# Designing a minibinder for an Rsd/AlgQ family anti-sigma factor

The target is an Rsd/AlgQ family anti-sigma factor from Pseudomonadota.

Target sequence: MVMIQRLVGARTEMLSLYTMLAKQKPFGDISDVQMLLQEFCQSLVDYTANAHFQLYRYFAENNERRKEIYDVATNIYPDILDSTNTILDFNDKYDCSDQCSRFNNLESDLSRLGEILADRIELEDRLITAFGYNLDN

Starting binder sequence: NKKEEKLEILRERVPIFRKLKEEYIKGKRNGSSEEELEIYKELLAKYAKYVIRDDPELIEEILKEIKQ

Backbone model:
Amino acid sequence: MVMIQRLVGARTEMLSLYTMLAKQKPFGDISDVQMLLQEFCQSLVDYTANAHFQLYRYFAENNERRKEIYDVATNIYPDILDSTNTILDFNDKYDCSDQCSRFNNLESDLSRLGEILADRIELEDRLITAFGYNLDN
Amino acid sequence: NKKEEKLEILRERVPIFRKLKEEYIKGKRNGSSEEELEIYKELLAKYAKYVIRDDPELIEEILKEIKQ
Repeated sequence: MVMIQRLVGARTEMLSLYTMLAKQKPFGDISDVQMLLQEFCQSLVDYTANAHFQLYRYFAENNERRKEIYDVATNIYPDILDSTNTILDFNDKYDCSDQCSRFNNLESDLSRLGEILADRIELEDRLITAFGYNLDN
Repeated sequence: NKKEEKLEILRERVPIFRKLKEEYIKGKRNGSSEEELEIYKELLAKYAKYVIRDDPELIEEILKEIKQ
């Protein structure tokens, strides 16, 4: 599935940027991390849009995996949507051009986002695996 | 070549944006929860600004449809 590979690719890029940003702790001066934070915020939106697009396609294309795939998707979707809201809230706070204020809470917000992303990825993997995609390829 | 790289990115991202827009419009018409509609609206707006920013006509069209 080329589209699932694109989702996993976008997720991998986002997680790489998360790791690079997390390694810049402590965040004393925003100028040191501003471009990396901007890239990370863009990767979050790109990953999130891909995830919602791919998850909806499983619903719409239920002719491949009828009841089991539908049941998994409907079970995880409320939690996926809640995590999307958290991602968008993070982006609202930190997705600034050249006019961002100081980011006193960035370290704690990034740590909490990491926990949310880990939980979300586990849910996404349940759906991807139910569809029959082999993540080891 | 930067132009070819940009075109490949747009070919991937424009269909995603259009599908999300269709789902937002469908959800709005079918009475999806206000929470879900707001999430898609915010996602569409952010996606337009960061992923498709090199096409100002498409961005302007998107912003009009989100505002109604």

Every structure and outcome here is a model's prediction, and none has been checked by experiment.

## I39A

What happens when I39, in the binder's second helix, becomes alanine?

The variant is predicted to bind far worse. Isoleucine rests against the target's L81, T84 and N85, and with alanine the model finds no reliable binding arrangement. A methyl group is probably too small to fill this spot. The starting design remains the parent sequence, the best so far and the basis for the next variant.

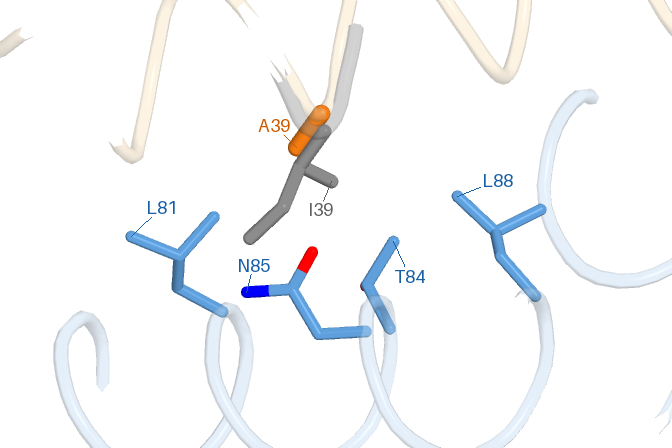
I39A beside the target's L81, T84, N85 and L88, with the old side chain in gray, the new one in orange and target residues in blue. In every panel, a dashed line is a polar contact in that particular model; the text counts only contacts that most of the models share.

## E12R, P15W and K46N

How does the binder fare with E12R and P15W in helix 1 and K46N in helix 2?

It is a far poorer predicted binder, and the changes are dropped. In the parent sequence, E12 touches the target's R6, P15 grazes F53, and K46 lies along V45, L88 and N91 while forming a salt bridge with D92. The variant cannot be placed with confidence. Losing that bridge or bringing arginine near R6 could hurt, but the effects cannot be separated.

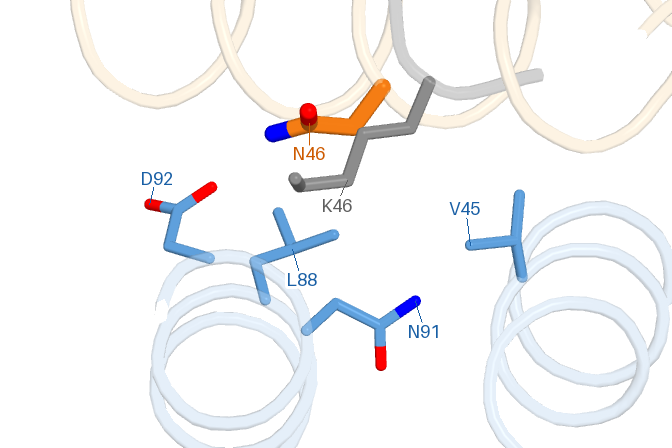
K46N, overlaid on the parent's pose, with the target's V45, L88, N91 and D92.

## E35Y

What does tyrosine do in place of E35 in helix 2?

E35Y is predicted to bind better. The glutamate sits near the target's D82, pairing like charges. Tyrosine hydrogen-bonds to D82 instead and settles against L81 and N85. The gain probably comes from trading repulsion for a hydrogen bond and extra packing. This variant becomes the parent sequence.

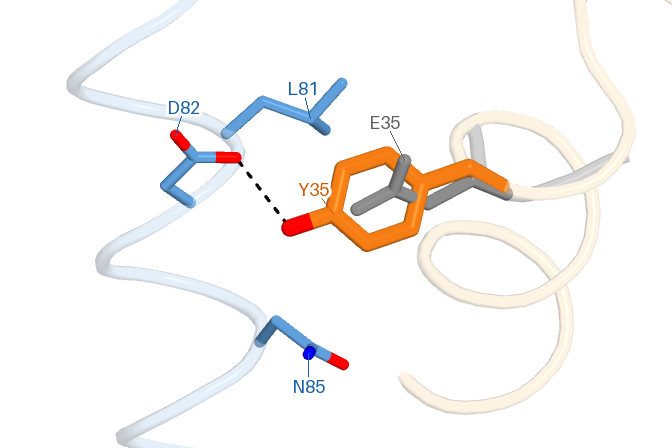
E35Y with the target's L81, D82 and N85.

## K46R

Does it matter whether binder position 46 holds lysine or arginine?

Predicted binding is about the same with K46R. Arginine keeps the salt bridge to the target's D92 and adds one to D95. It stays against V45 and N91 but leaves L88, so the gain and loss may cancel. The parent sequence keeps lysine.

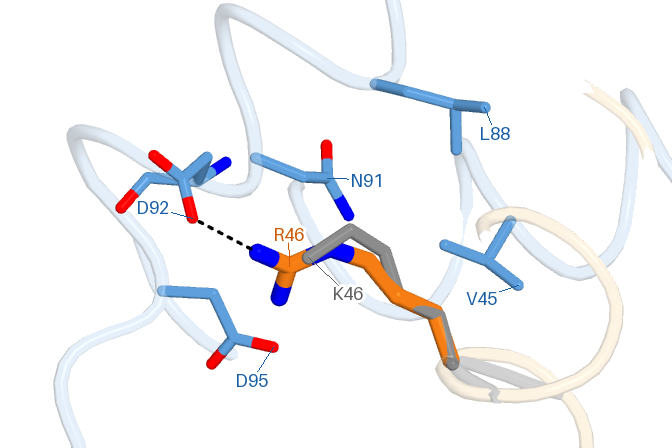
K46R among the target's V45, L88, N91, D92 and D95.

## I16Q

What follows when glutamine replaces I16 in helix 1?

The result is a far poorer predicted binder, so isoleucine stays. I16 nestles against the target's A49, N50 and F53, whereas glutamine only brushes R6 and N50. The binder's L20 also loses the target's H52. A polar amide seems ill suited to the nonpolar surface of A49 and F53.

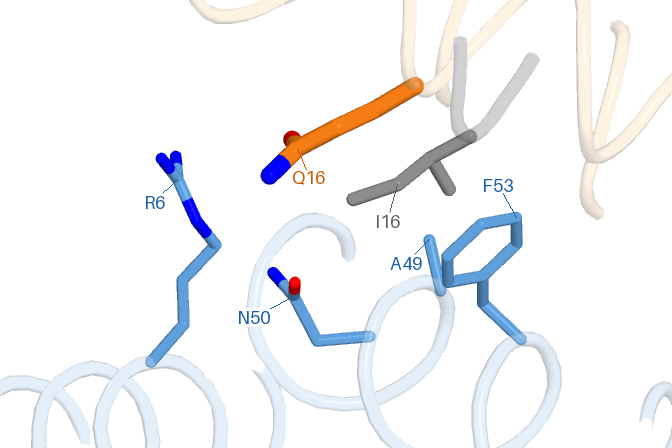
I16Q near the target's R6, A49, N50 and F53.

## E36H

What is the effect of histidine at E36 in helix 2?

E36H leaves predicted binding essentially unchanged and is not adopted. Like glutamate, histidine hydrogen-bonds to the target's Y77 and leans on Y77 and L81. It adds a hydrogen bond to Y56 without evident benefit. The negative charge appears dispensable as long as these contacts survive.

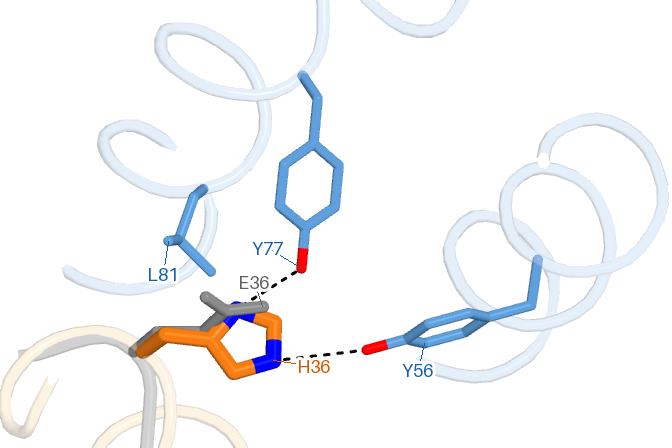
E36H with the target's Y56, Y77 and L81.

## I16Y, K19R and I39T

How do I16Y and K19R in helix 1 combine with I39T in helix 2?

Together they are predicted to bind worse and are discarded. Neither Y16 nor R19 holds a lasting contact, although the residues they replace both touch the target's F53. T39 keeps isoleucine's neighbours and hydrogen-bonds to the target's N85. The binder shifts, and its L20 leaves the target's A49 and H52. New hydrogen bonds from helix 2 apparently do not make up for the loosening of helix 1.

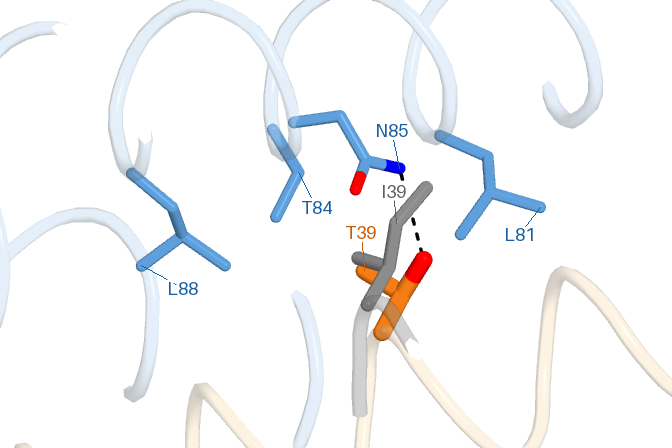
I39T with the target's L81, T84, N85 and L88.

## P15E, K46R and I66L

What comes of making P15E, K46R and I66L, one in each binder helix?

The variant is a poorer predicted binder, and the parent sequence stands. E15 loses proline's faint contact with the target's F53. R46 forms salt bridges with D92 and D95 and a hydrogen bond with N91, while position 66 stays out of the interface. Since K46R alone is neutral, suspicion falls on the other changes, though the contacts offer little explanation.

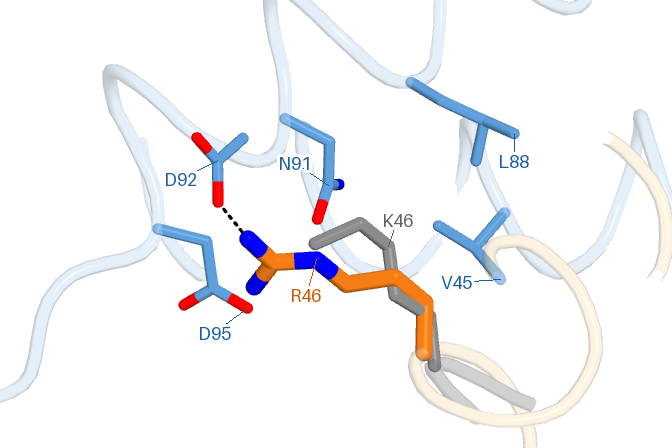
K46R beside the target's V45, L88, N91, D92 and D95.

## K19V, L20W and Y50Q

Where do K19V and L20W in helix 1, plus Y50Q in helix 2, leave the binder?

It is predicted to bind worse, so none is kept. V19 loses the target's F53. Position 20 goes from touching A49, H52 and Y56 to touching A49, N50 and F53, and the bulky tryptophan may be why the binder's I16 comes off A49. Q50 trades tyrosine's hydrogen bond to the target's D95 for one to the backbone of Q42. The binder's K49 also loses its salt bridge to D95.

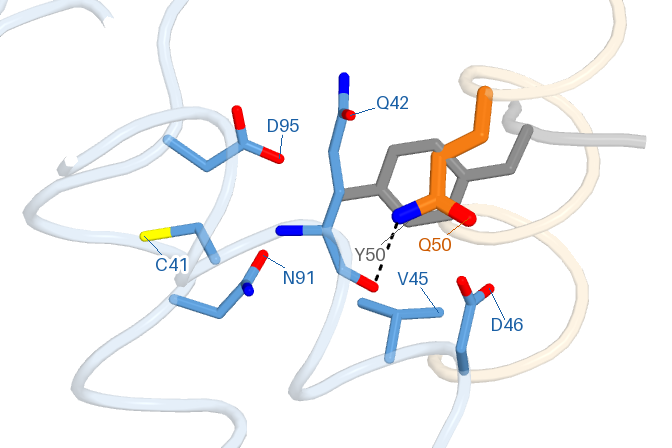
Y50Q with the target's C41, Q42, V45, D46, N91 and D95.

## Y35H, Y40W and Y50H

What if the helix 2 tyrosines undergo Y35H, Y40W and Y50H?

The variant is predicted to bind far worse and is set aside. H35 only skims the target's D82 and N85. W40 keeps a hydrogen bond to Y77 but loses those to H52 and Y56, along with the L81 contact. H50 stays against Q42 and V45 but no longer bonds to D95. Other rings seem not to reproduce the reach of tyrosine's hydroxyl, though no position can be singled out.

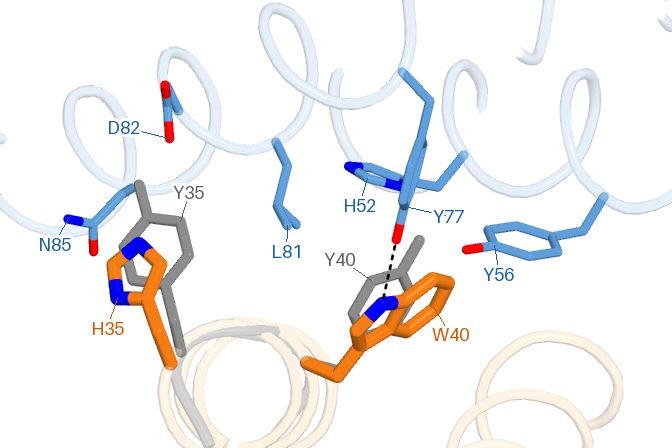
Y40W and Y35H with the target's H52, Y56, Y77, L81, D82 and N85.

## E12Q

How does the binder respond to E12Q in helix 1?

It is neither a better nor a poorer predicted binder. Glutamate only grazes the target's R6 in the parent sequence, and glutamine sits against it more fully. Charge here seems to contribute little, and E12 is retained.

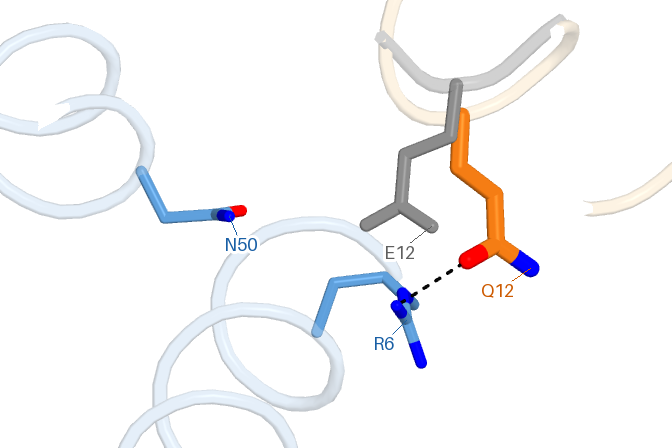
E12Q near the target's R6 and N50.

## I16L, L20I and E42K

What results from I16L and L20I in helix 1 with E42K in helix 2?

This set makes a poorer predicted binder and is not carried forward. L16 keeps the target's A49, N50 and F53, while I20 gives up H52 and Y56 and picks up F53. K42 turns a like-charge approach to the target's D89 and D92 into salt bridges. That looks favorable, so the reshaped helix 1 packing may be the cost, but no change is tested alone.

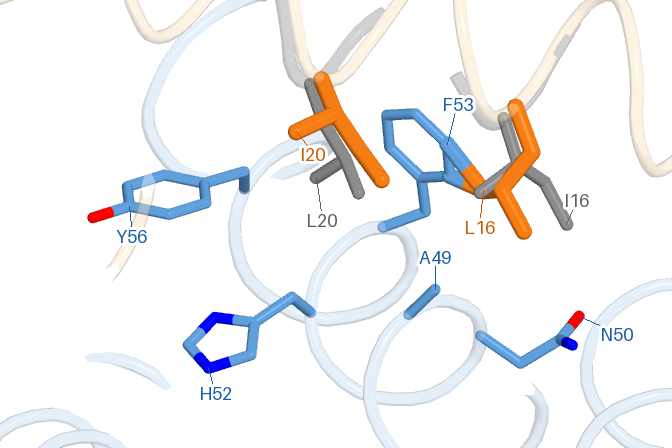
I16L and L20I with the target's A49, N50, H52, F53 and Y56.

## R13K, I16V and K19Y

How does helix 1 fare with R13K, I16V and K19Y?

This variant is predicted to bind far better. K13 preserves the salt bridge with the target's D46, and the smaller V16 keeps A49 and F53 while releasing N50. Where K19 touches only F53, tyrosine spreads across H52, F53, Y56 and R57 and hydrogen-bonds to the H52 backbone.

The binder's P15 also settles onto F53, while its L20 and Y40 lose contacts with H52. The broad reach of Y19 is a plausible source of the gain, but the credit belongs to the set. All three changes enter the parent sequence.

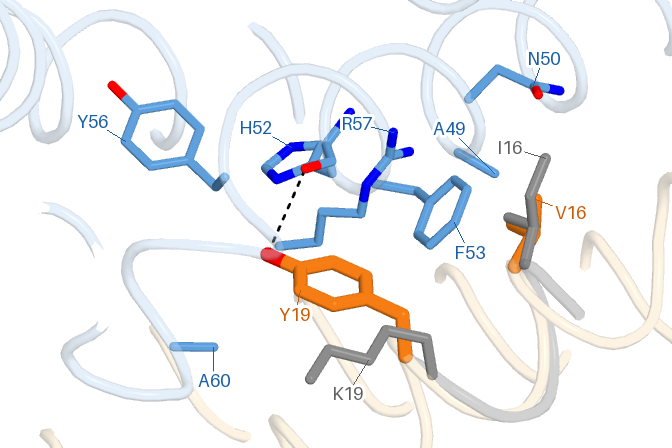
K19Y and I16V with the target's A49, N50, H52, F53, Y56, R57 and A60.

## V14I, E42Q and K46R

What do V14I in helix 1 and E42Q and K46R in helix 2 do together?

They give a poorer predicted binder and are dropped. Position 14 has no stable target contact either way. Q42 removes a negative charge near the target's D92 but largely slips off L88. R46 leaves L88 too, while bridging to D92 and D95. The binder's R53 and D54 lose their links to the target's D95 and Q42, respectively. These losses may outweigh the improved charge pairing.

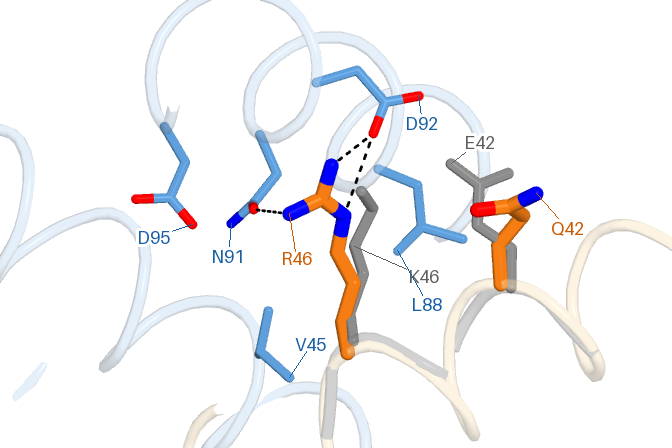
K46R and E42Q with the target's V45, L88, N91, D92 and D95.

## I39T

What does I39T do on its own?

The binder is predicted to bind worse, so I39 stays. Threonine still meets the target's L81, T84 and N85, and adds a hydrogen bond to N85. Farther along the helix, the binder's Y47, R53 and D54 lose contacts with the target's D46, D95 and Q42, respectively. Taken with I39A, this suggests that the site needs nonpolar bulk more than a hydrogen bond.

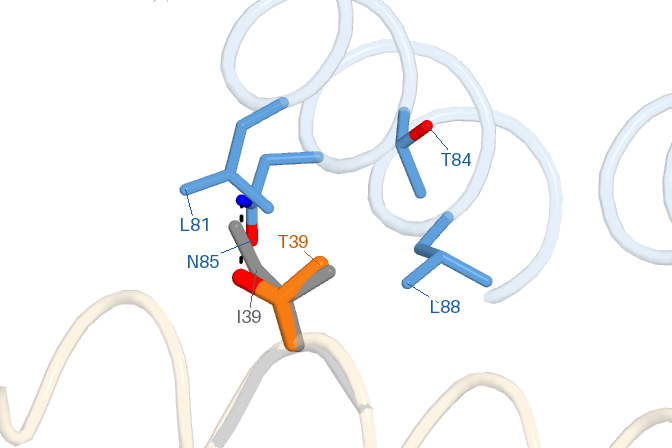
I39T against the target's L81, T84, N85 and L88.

## E23Y

What happens with tyrosine at E23 in helix 1?

E23Y is a far poorer predicted binder and is not kept. Glutamate has no persistent target contact in the parent sequence, while tyrosine reaches the target's A60 and E61 and hydrogen-bonds to the A60 backbone. However, the binder's Y19 loses both Y56 and its bond to the H52 backbone, as the binder's Y40 regains H52. The new contacts seem to come at the expense of more valuable ones.

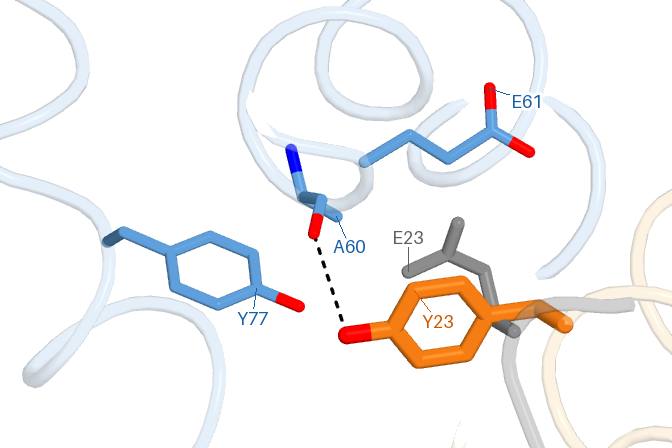
E23Y with the target's A60, E61 and Y77.

## E23I

And with isoleucine at the same position?

E23I is also predicted to bind far worse, leaving glutamate in place. Isoleucine makes no lasting target contact. Again the binder's Y19 loses the target's Y56 and its Y40 regains H52, while its E36 and Y47 lose packing against Y77 and D46. E23 may indirectly help Y19 sit well, though the contacts do not show how.

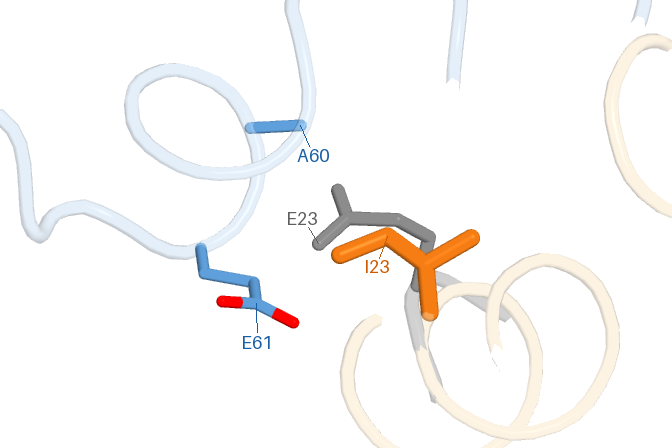
E23I near the target's A60 and E61.

## L20M, Y35F and K49I

What is the outcome of L20M in helix 1 with Y35F and K49I in helix 2?

The variant is predicted to bind far worse and is discarded. In the parent sequence, L20 just brushes the target's A49, Y35 hydrogen-bonds to D82 and K49 forms a salt bridge with D95. The model cannot dock the variant reliably. Phenylalanine lacks the hydroxyl and isoleucine the charge for those interactions, so either loss could matter, as could the methionine.

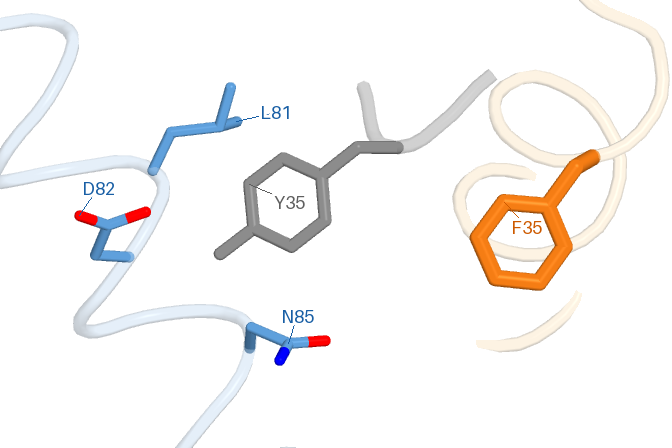
Y35F, overlaid on the parent's pose, with the target's L81, D82 and N85.

## P15E, Y19G and K46R

How does the binder do with P15E and Y19G in helix 1 and K46R in helix 2?

It is a poorer predicted binder, and the parent sequence is unchanged. E15 exchanges proline's contact with the target's F53 for a salt bridge to R6. G19 keeps only a trace of F53 from tyrosine's broad footprint, and the binder's L20 takes up contacts with A49, H52 and F53. R46 bridges to the target's D92 but leaves L88. Losing the tyrosine is a likely cost, though it is not isolated.

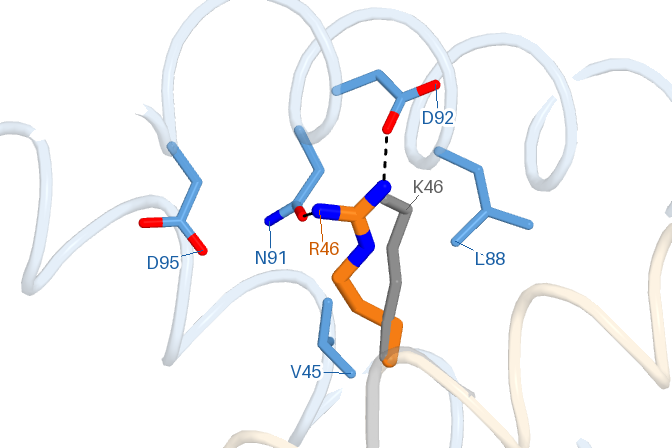
K46R with the target's V45, L88, N91, D92 and D95.

## What does this target want from a binder?

The best design carries R13K, I16V, K19Y and E35Y. It is predicted to bind far better than the starting design, with a confidently modelled interface.

Final binder sequence: NKKEEKLEILREKVPVFRYLKEEYIKGKRNGSSEYELEIYKELLAKYAKYVIRDDPELIEEILKEIKQ

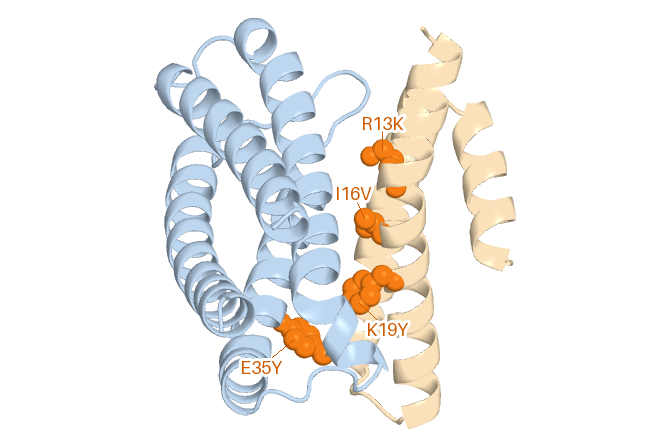
The whole final complex, with the target in pale blue, the binder in pale orange and side chains that differ from the start as orange spheres.

On binder helix 1, the predictions favor a compact nonpolar residue at 16 against the target's A49 and F53. They favor it in combination with tyrosine at 19, spanning H52, F53, Y56 and R57, and a positive residue at 13 facing D46.

On helix 2, they favor isoleucine at 39 against the target's L81, T84 and N85, and tyrosine at 35 to bond with D82. The best design also keeps Y40 bonded to the target's Y77, and K46, K49, Y50 and R53 facing the acidic D92 and D95, although the evidence for these is less direct. Its L43 and Y47 cover the surface around the target's A49 but are never varied. E12Q, E36H and K46R are each tolerated alone, with no predicted gain.

The predictions argue against smaller or polar residues at binder position 39, glutamine at 16, glutamate at 35, and tyrosine or isoleucine in place of E23. They also give little reason to trade existing packing for an extra hydrogen bond or salt bridge.